# Side-chain replacements in an antibody Fv against a Caldicellulosiruptor regulatory domain protein

The starting design is an antibody Fv modelled against several helices and a loop of a regulatory domain protein from Caldicellulosiruptor.

Target sequence, possibly one domain of the protein: MKKIELLKQDMDKVIKEIFMIAIDILGGPKKLVEYKRLTWLASLMEAIFVIYLHNEENKSADEIAEFLGISSQTAKTILQSKPEYAQMKLENSESSEKTHIAGGIAKIAYKKWKEENEKGSMAV

Starting Fv: VH: QVQLQQPGAELVRPGASVKLSCKASGYNFDFHFINWFKQRPDQGLEWIGRIFPFESDTHYNQKFKDKAILTVDRSSSTAYMQLSSLTSEDSAVYYCTRNSSPISPFDPFDYWGQGTSVTVSS VL: DVVMTQTPLSLPVSLGDQASISCRSSQTLLDNNGINYLHWYLQKPGQSPKLLIYKASNRASGVPDRFSGSGSGTDFTLKISRVEAEDLGVYFCSQSFTLTPTFGGGTKLEIK

Here is the predicted structure of the unmutated complex.
């Protein structure tokens, strides 16, 4: 019971850290307010969770979908996205493109987080 | 203050190579594309290519793919362009510049280096 | 590549005049969401280009309100309501609609 709660708290902390990196990638808080279209935040959080569970917890797309309460196709789309999709036009993107773009941004943010986490482990 | 610093001039001989530098400061170097442009005195600006520093992902104008190589050193926030097999046609001012928004190659170029004047002479 | 055509190539003015520069693209620069990927730069003698107007009509930081941009699709205009000495130089339009950005040939704004 207590171990499960600590693991949940650790995961939430890590997801928040990756999310803040993704916020910086999107240009920081001021840029997000200026865009008026903040739907990226919800999609981005979802994509970060999917990427984290796959890479750090070794979950399949179907296991991730069940865990998060999302469709298996959404999880698969995020896992199949490429960082290059983050280079698509961000402003006013159509809904069908947002999952690929969010997946691309999330993969870049996750990779940056891994770099920082490795440096932190070495700095002891 | 966002700044891109380039050396002022390079004098090189035909057939040689030169490596131009562009040192960035005042922003997160990892996540803005660095673009390179060629400008000759009586001609407009020609796009050579861009690099995304975090991934070292490069995109080249087909005209320059056998002429230019773009690299970065993320630890020093410095972008490089190597020009090879230099001829008189390569004598120009070369600029580095960044796209204004992170990760987007579709935004304008808001900060420019001062330019490096490359002169190829025998 | 998207061809950017500027007119005139040279624009002699007196200080205080209104100036107008035209830019035409070989394809539309308007995306499905109403954004025009057309930008204006000024290159003063001996200097690098400096962003003036982005996305057709937005002034960059520090740009005086005597500069205005207008147009959409394939036809764009830069206007200077009252030319000052610091405005002299070469004006470029540029597109970032495609992955290969291109610039117009420039318009030299100079004193009569």
């Amino acid at each position: 019971m207590k171990k499960i709660e600590l693991l949940k708290q650790d995961m939430d902390k890590v997801i928040k850290e990756i999310f803040m990196i993704a916020i910086d990638i999107l240009g920081g808080p001021k840029k997000l307010v200026e865009y008026k279209r903040l739907t990226w935040l919800a999609s981005l959080m979802e994509a970060i969770f999917v990427i984290y569970l796959h890479n750090e917890e070794n979950k399949s797309a179907d296991e991730i979908a069940e865990f998060l309460g999302i469709s298996s196709q959404t999880a698969k789309t995020i896992l199949q996205s490429k960082p290059e999709y983050a280079q698509m036009k961000l402003e006013n993107s159509e809904s069908s493109e947002k999952t690929h773009i969010a997946g691309g941004i999330a993969k870049i943010a996750y990779k940056k987080w891994k770099e920082e986490n490795e440096k932190g482990s070495m700095a002891v | 203050q966002v700044q891109l610093q380039q050396p002022g001039a390079e004098l090189v001989r035909p057939g040689a190579s030169v490596k131009l530098s562009c040192k960035a400061s005042g922003y997160n170097f990892d996540f803005h594309f660095i673009n390179w442009f060629k400008q000759r005195p009586d001609q407009g600006l020609e796009w050579i290519g861009r690099i995304f520093p975090f991934e070292s992902d490069t995109h080249y104008n087909q005209k320059f793919k056998d002429k230019a190589i773009l690299t970065v050193d993320r630890s020093s926030s410095t972008a490089y362009m190597q020009l090879s097999s230099l001829t008189s046609e390569d004598s120009a001012v070369y600029y580095c510049t960044r796209n204004s928004s992170p990760i987007s190659p579709f935004d304008p170029f808001d900060y420019w280096g001062q330019g490096t004047s490359v002169t190829v002479s025998s | 590549d998207v061809v950017m055509t500027q007119t005139p190539l040279s624009l002699p003015v007196s200080l205080g005049d209104q100036a107008s520069i035209s830019c035409r693209s070989s394809q539309t620069l308007l995306d499905n969401n109403g954004i025009n990927y057309l930008h204006w730069y000024l290159q003063k003698p001996g200097q690098s280009p400096k962003l003036l107007i982005y996305k057709a009509s937005n002034r960059a930081s520090g740009v005086p309100d005597r500069f205005s941009g207008s147009g959409s699709g394939t036809d764009f205009t830069l206007k200077i309501s009252r030319v000052e000495a610091e405005d002299l130089g070469v004006y470029f339009c540029s597109q970032s609609f495609t992955l290969t950005p291109t610039f117009g040939g420039g318009t030299k704004l100079e004193i009569k």

Binder residues carry the prefix H: or L: for the heavy or light chain, and unprefixed residues belong to the target. Numbering is sequential along each chain.

The heavy chain covers a hydrophobic patch around I25 and I108 with H:F31, H:F54, H:P102 and H:I103. At its rim, salt bridges join H:D30 to K112, H:E55 to K111 and H:R74 to E115. The target loop from M88 to N92 meets H:F106 and the light-chain residues L:N33, L:Y37 and L:K55.

Each mutant is made from, and compared with, the best design so far, called the template. All structures and rankings here are model predictions, and none comes from an experiment.

## H:F33L + L:N33T

The mutant H:F33L + L:N33T ranks better and becomes the template. In CDR-H1, phenylalanine packs against Q87, which the smaller leucine only grazes. In CDR-L1, threonine stays against N92 but gives up asparagine's hydrogen bond to its backbone.

Elsewhere, H:F52 reaches I108, H:S100 makes a backbone hydrogen bond with K31, and H:D107 forms a salt bridge with R37. The benefit may come from this resettling, though neither replacement can be credited alone.

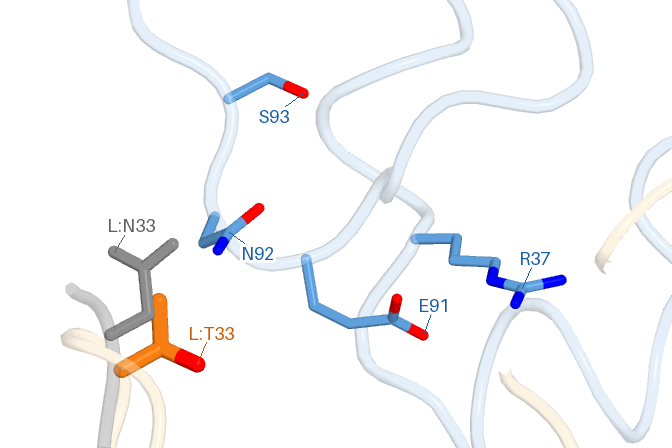
L:N33T near R37, E91, N92 and S93, with the old side chain in gray, the new one in orange and target residues in blue. Here and below, any dashes link polar atoms that lie close in one sampled model; the text counts only contacts that most of the models share.

## H:S104N

H:S104N leaves the ranking essentially unchanged, so the template keeps serine. This CDR-H3 serine has no persistent target contact, and the longer asparagine only brushes R37 and L90, apparently too lightly to matter in this background.

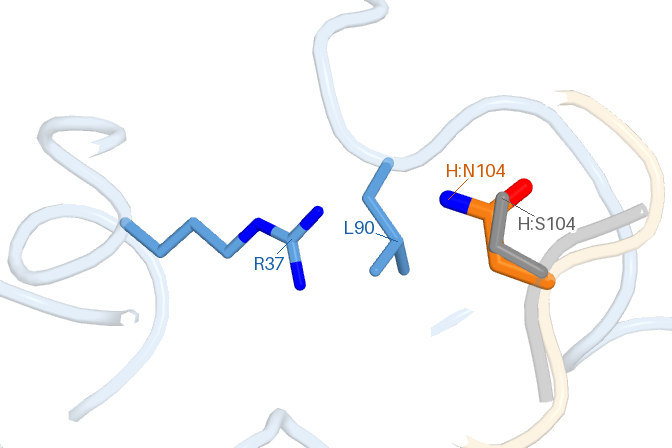
H:S104N with target residues R37 and L90.

## H:F31I

With H:F31I, the design ranks far worse, and the template stands. The CDR-H1 phenylalanine lies against I25, I108 and K112, whereas the mutant cannot be placed reliably on the target. A smaller, branched side chain may remove support that this particular template needs, but there are no dependable new contacts to confirm it.

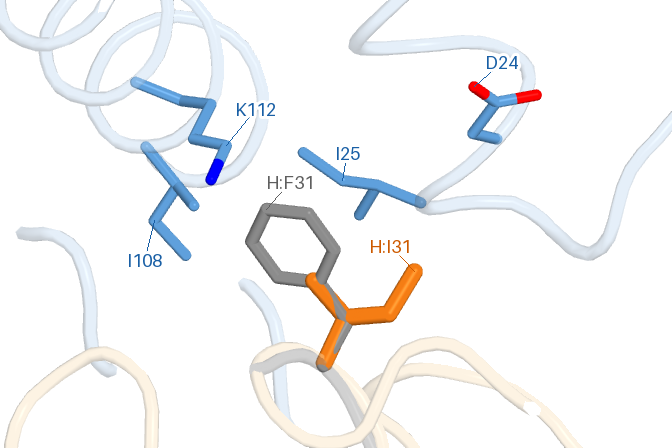
H:F31I laid onto the template's pose, with D24, I25, I108 and K112.

## H:P105L

H:P105L ranks worse and is dropped. Both side chains pack against Q87 from CDR-H3, but L:I35 loses its packing with E91, as does L:Y37 with K89. H:F52 gains contact with Q87, while H:D30 approaches the similarly charged E115. Proline restricts the backbone, so replacing it may alter the loop and the seating of the light chain.

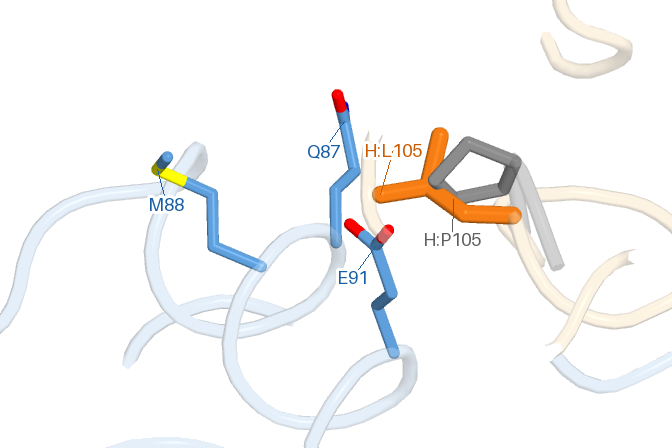
H:P105L beside Q87, M88 and E91.

## H:F52T + H:E55K + H:I103V

The combination H:F52T + H:E55K + H:I103V ranks far worse and is not kept. In the template's CDR-H2, H:F52 covers I108 and H:E55 pairs with K111, while H:I103 in CDR-H3 meets I25, A86 and I105. The mutant has no trustworthy placement. Shrinking two hydrophobic side chains and facing K111 with another lysine could each hurt, and their effects cannot be separated.

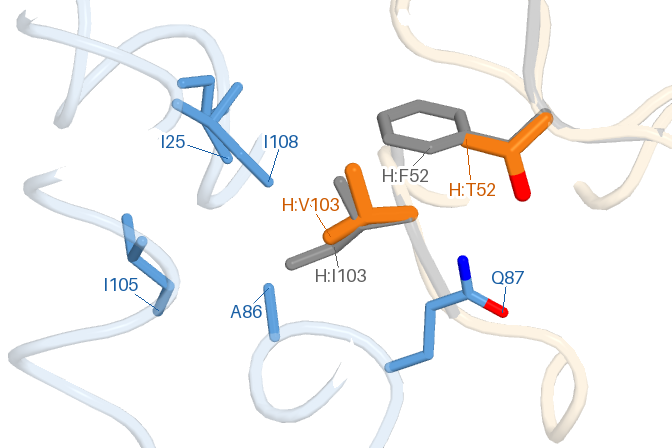
H:I103V and H:F52T overlaid on the template's pose, with I25, A86, Q87, I105 and I108.

## H:S101T + H:S104N + L:L99E

H:S101T + H:S104N + L:L99E ranks better, and all three replacements enter the template. In CDR-H3, H:S101 hydrogen-bonds to K31, whereas threonine, with its extra methyl group, packs against K31 and Y35. H:N104 adds glancing contact with R37, M88 and L90. Neither leucine nor glutamate at L:99 in CDR-L3 steadily engages the target.

Y35 also gains a hydrogen bond from H:S100 and packing from H:D107. Fuller engagement of this tyrosine plausibly outweighs H:D30 moving near E115, although no single replacement is isolated here.

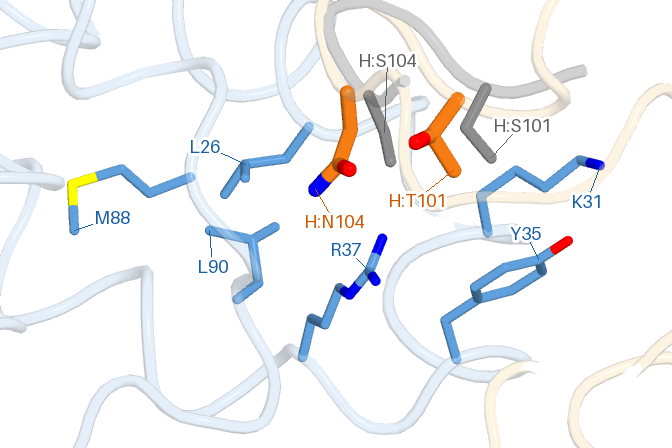
H:S101T and H:S104N among L26, K31, Y35, R37, M88 and L90.

## H:F31I

On the current template, H:F31I ranks better and is carried forward. Phenylalanine contacts I21, I25, I108 and K112. Isoleucine keeps I25 and K112, leaves I21 and I108, and picks up D24, an exchange that does not obviously explain the gain.

The same replacement ranks far worse without H:S101T + H:S104N + L:L99E, so its effect depends on the background. Perhaps the added contacts around Y35 steady the Fv enough for CDR-H1 to settle differently.

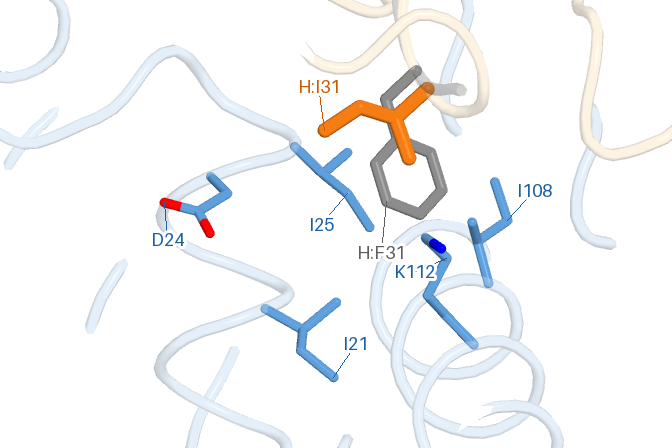
H:F31I with I21, D24, I25, I108 and K112.

## H:F52N + H:S100E + L:F97Y

The mutant H:F52N + H:S100E + L:F97Y ranks far worse and is discarded. H:F52 packs against I108, but asparagine only skims I108 and Q87. H:E100 trades a backbone hydrogen bond with K31 for a salt bridge, keeps the hydrogen bond to Y35 and packs against both. In CDR-L3, L:Y97 retains the backbone hydrogen bond with K89 and adds packing.

Contacts appear elsewhere with P83, Q87 and E115, while H:I31 leaves D24, H:P102 leaves G27 and L:I35 leaves E91. Reduced cover over I108, or the cost of burying glutamate, may outweigh the additions.

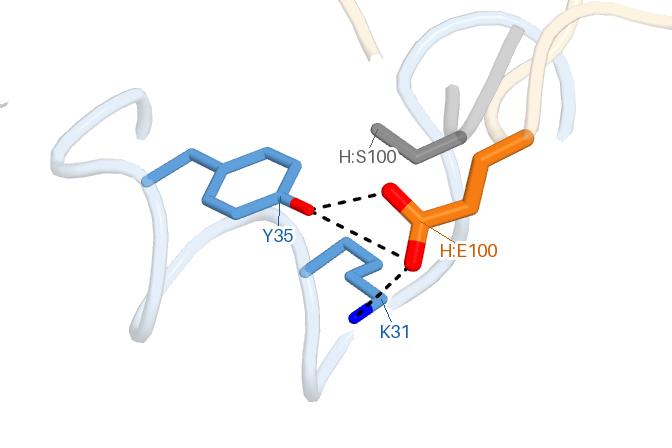
H:S100E next to K31 and Y35.

## H:N104W + H:F106S + L:N32H

Together, H:N104W + H:F106S + L:N32H rank worse, leaving the template unchanged. Tryptophan goes well beyond asparagine's light contacts, lying against L26, R37, W40 and E91 and hydrogen-bonding to the L26 backbone. Serine at H:106 loses the packing against M88 and K89 and merely grazes R37. In CDR-L1, L:H32 exchanges a hydrogen bond to N92 for packing against E91.

H:S100 and H:T101 also lose interactions with Y35. The tryptophan's contacts and new packing at P83 and Q87 seem insufficient to offset these losses.

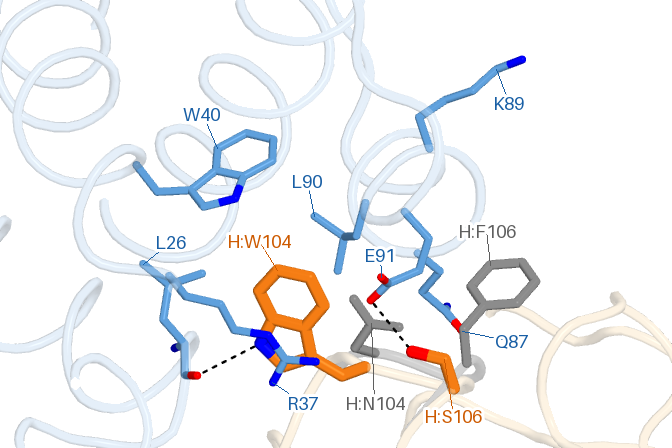
H:N104W and H:F106S with target residues including L26, R37, W40, K89 and E91.

## H:P102A

H:P102A ranks worse, so proline stays. It rests on I25 and G27, while alanine reaches only I25. H:T101 takes up contact with G27 and hydrogen-bonds to R37, and L:T33 meets N92, without restoring the ranking. The proline ring probably supplies both a close fit and a constraint on CDR-H3.

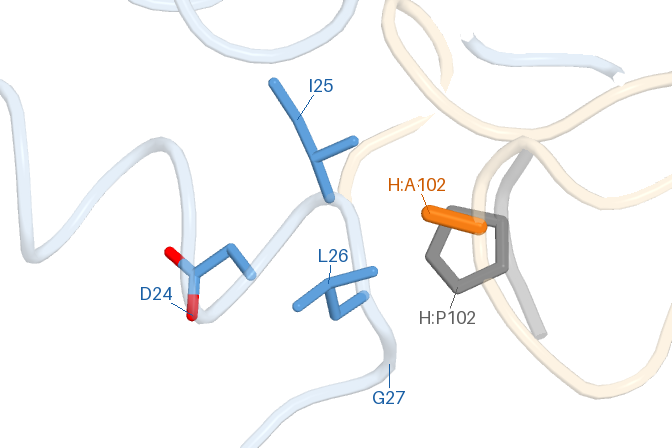
H:P102A alongside D24, I25, L26 and G27.

## H:F106E

The single replacement H:F106E ranks far worse and is rejected. Phenylalanine packs against M88 and K89, which glutamate scarcely reaches. The Fv shifts, losing the packing of H:I31 with D24 and the hydrogen bonds from H:D57 to Q87 and H:S100 to Y35. Despite the charge on K89, this site appears to favor a nonpolar surface against the methionine and the lysine's hydrocarbon stem.

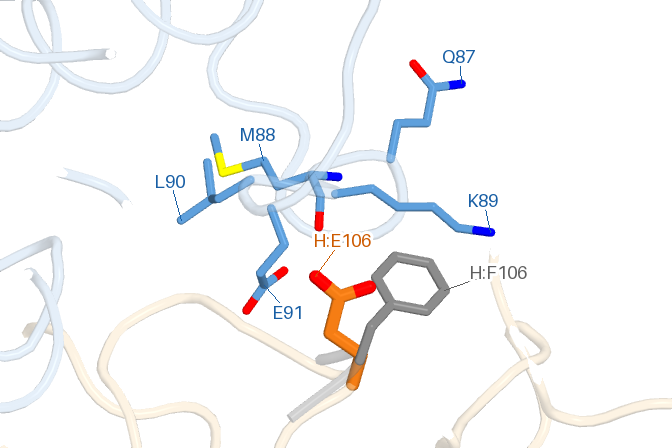
H:F106E beside the target stretch from Q87 to E91.

## H:N104S

Restoring serine with H:N104S ranks worse, and asparagine is retained. Its faint contacts with R37, M88 and L90 dwindle to R37 alone. Asparagine therefore helps this template, although the two residues rank alike in the earlier background. Its extra reach may become useful only alongside the other accepted replacements, but such light contacts offer a thin explanation.

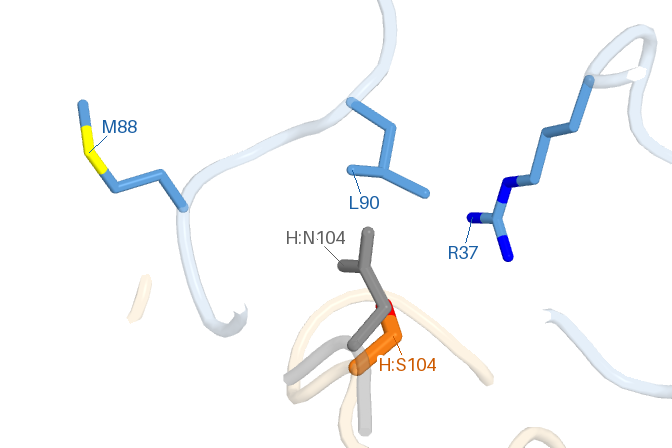
H:N104S with R37, M88 and L90.

## H:D30A + H:L33I + H:F52L

H:D30A + H:L33I + H:F52L ranks far worse and is not adopted. In the template, H:D30 pairs with K112 while lying near E115, H:L33 brushes Q87, and H:F52 covers I108. No reliable arrangement emerges for the mutant. Losing the salt bridge and the aromatic ring may outweigh any relief from repulsion by E115, though the branching of isoleucine could also contribute.

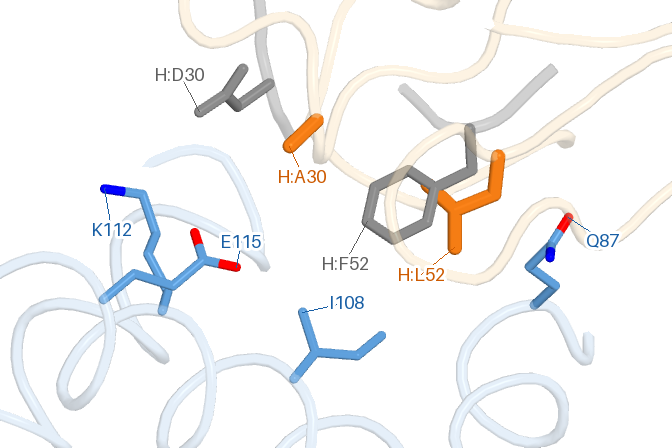
H:F52L and H:D30A with Q87, I108, K112 and E115.

## H:R50G + L:T33K + L:Y37R

With H:R50G + L:T33K + L:Y37R, the Fv ranks far worse, and the template holds. Beforehand, H:R50 in CDR-H2 hydrogen-bonds to Q87, L:T33 rests against E91, and L:Y37 packs against K89 while hydrogen-bonding to E91. The mutant's position on the target is uncertain. Glycine cannot supply arginine's side-chain hydrogen bond, and the new positive charges in CDR-L1 may be repelled by K89 despite the nearby E91.

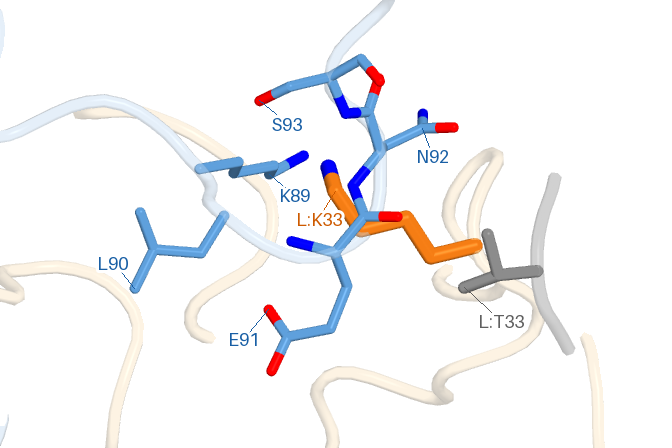
L:T33K superimposed on the template's pose, with the target stretch from K89 to S93.

## H:D107I + L:I35Y

The pair H:D107I + L:I35Y ranks far worse and is set aside. Isoleucine at H:107 preserves packing against Y35 but loses the salt bridge with R37. In CDR-L1, tyrosine meets E91, as the original isoleucine does. H:T101 gains a hydrogen bond to R37, and L:K55 no longer sits near that like charge. The missing salt bridge is a plausible cause, but the tyrosine's bulk cannot be excluded.

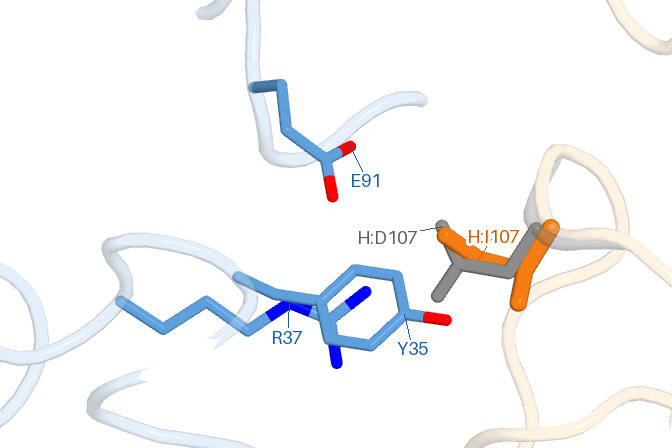
H:D107I with Y35, R37 and E91.

## H:N104L + L:N32D + L:T33D

H:N104L + L:N32D + L:T33D ranks worse and goes no further. Leucine replaces asparagine's glancing contacts with packing against L26, R37 and W40. L:D32 loses the hydrogen bond to N92, and L:D33 leaves E91 for packing and a backbone hydrogen bond with K36.

L:I35 also parts from E91, while H:S100 and H:T101 lose interactions with Y35. The aspartates may repel E91. Both mutants with a large hydrophobic residue at H:104 lose the same Y35 interactions, suggesting that bulk there displaces CDR-H3, though neither tests it alone.

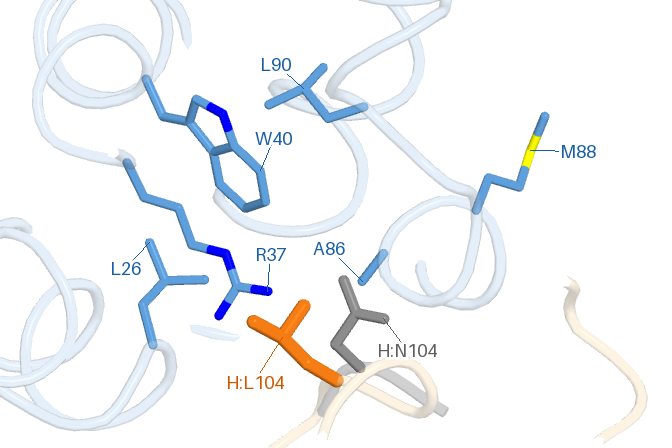
H:N104L among L26, R37, W40, A86, M88 and L90.

## L:Y37I

L:Y37I ranks worse, so tyrosine remains. Its ring lies against K89 and it hydrogen-bonds to E91, whereas isoleucine makes no lasting target contact. E91 also loses its packing with L:I35 and its salt bridge with L:K55. The tyrosine seems to help position the target loop for neighboring light-chain residues.

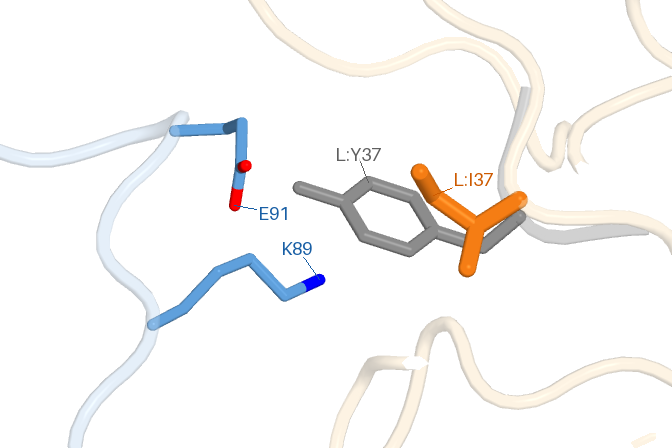
L:Y37I with K89 and E91.

## The final design and the target's preferences

The best design is H:F31I + H:F33L + H:S101T + H:S104N + L:N33T + L:L99E. It ranks far better than the start, and its interface is predicted with confidence.

Final Fv: VH: QVQLQQPGAELVRPGASVKLSCKASGYNFDIHLINWFKQRPDQGLEWIGRIFPFESDTHYNQKFKDKAILTVDRSSSTAYMQLSSLTSEDSAVYYCTRNSTPINPFDPFDYWGQGTSVTVSS VL: DVVMTQTPLSLPVSLGDQASISCRSSQTLLDNTGINYLHWYLQKPGQSPKLLIYKASNRASGVPDRFSGSGSGTDFTLKISRVEAEDLGVYFCSQSFTETPTFGGGTKLEIK

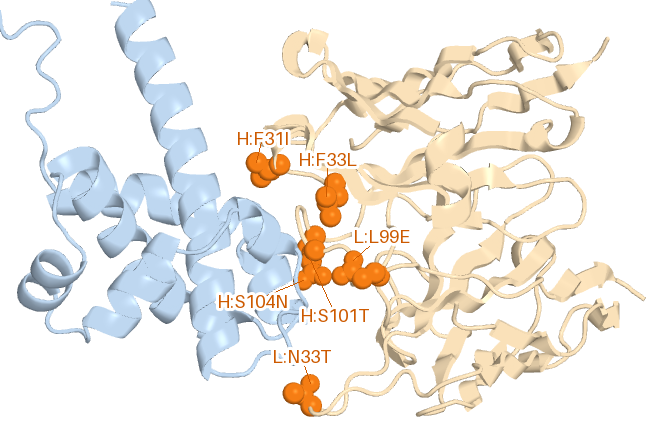
The whole final complex, with the target in pale blue, the binder in pale orange and side chains that differ from the start as orange spheres.

The predictions favor hydrophobic cover over I25 and I108, supplied by H:I31, H:F52, H:F54, H:P102 and H:I103. Around K31 and Y35, they favor a design with the small H:S100 and H:T101. Single replacements give the clearest support for phenylalanine at H:106 against M88 and K89, tyrosine at L:37 against K89 and E91, and prolines at H:102 and H:105. Isoleucine at H:31 and asparagine at H:104 are preferred only in the later backgrounds.

The favored design also matches charges, pairing H:D30 with K112, H:E55 with K111, H:D107 with R37, H:D110 with K31, H:R74 with E115 and L:K55 with E91. None of these binder positions is tested alone.

The predictions disfavor glutamate at H:106 and the tested replacements of either proline or L:Y37. On the less direct evidence of combined replacements, they also argue against removing the H:F52 ring, breaking the salt bridges, placing a large hydrophobic residue at H:104, or adding charge of either sign to CDR-L1.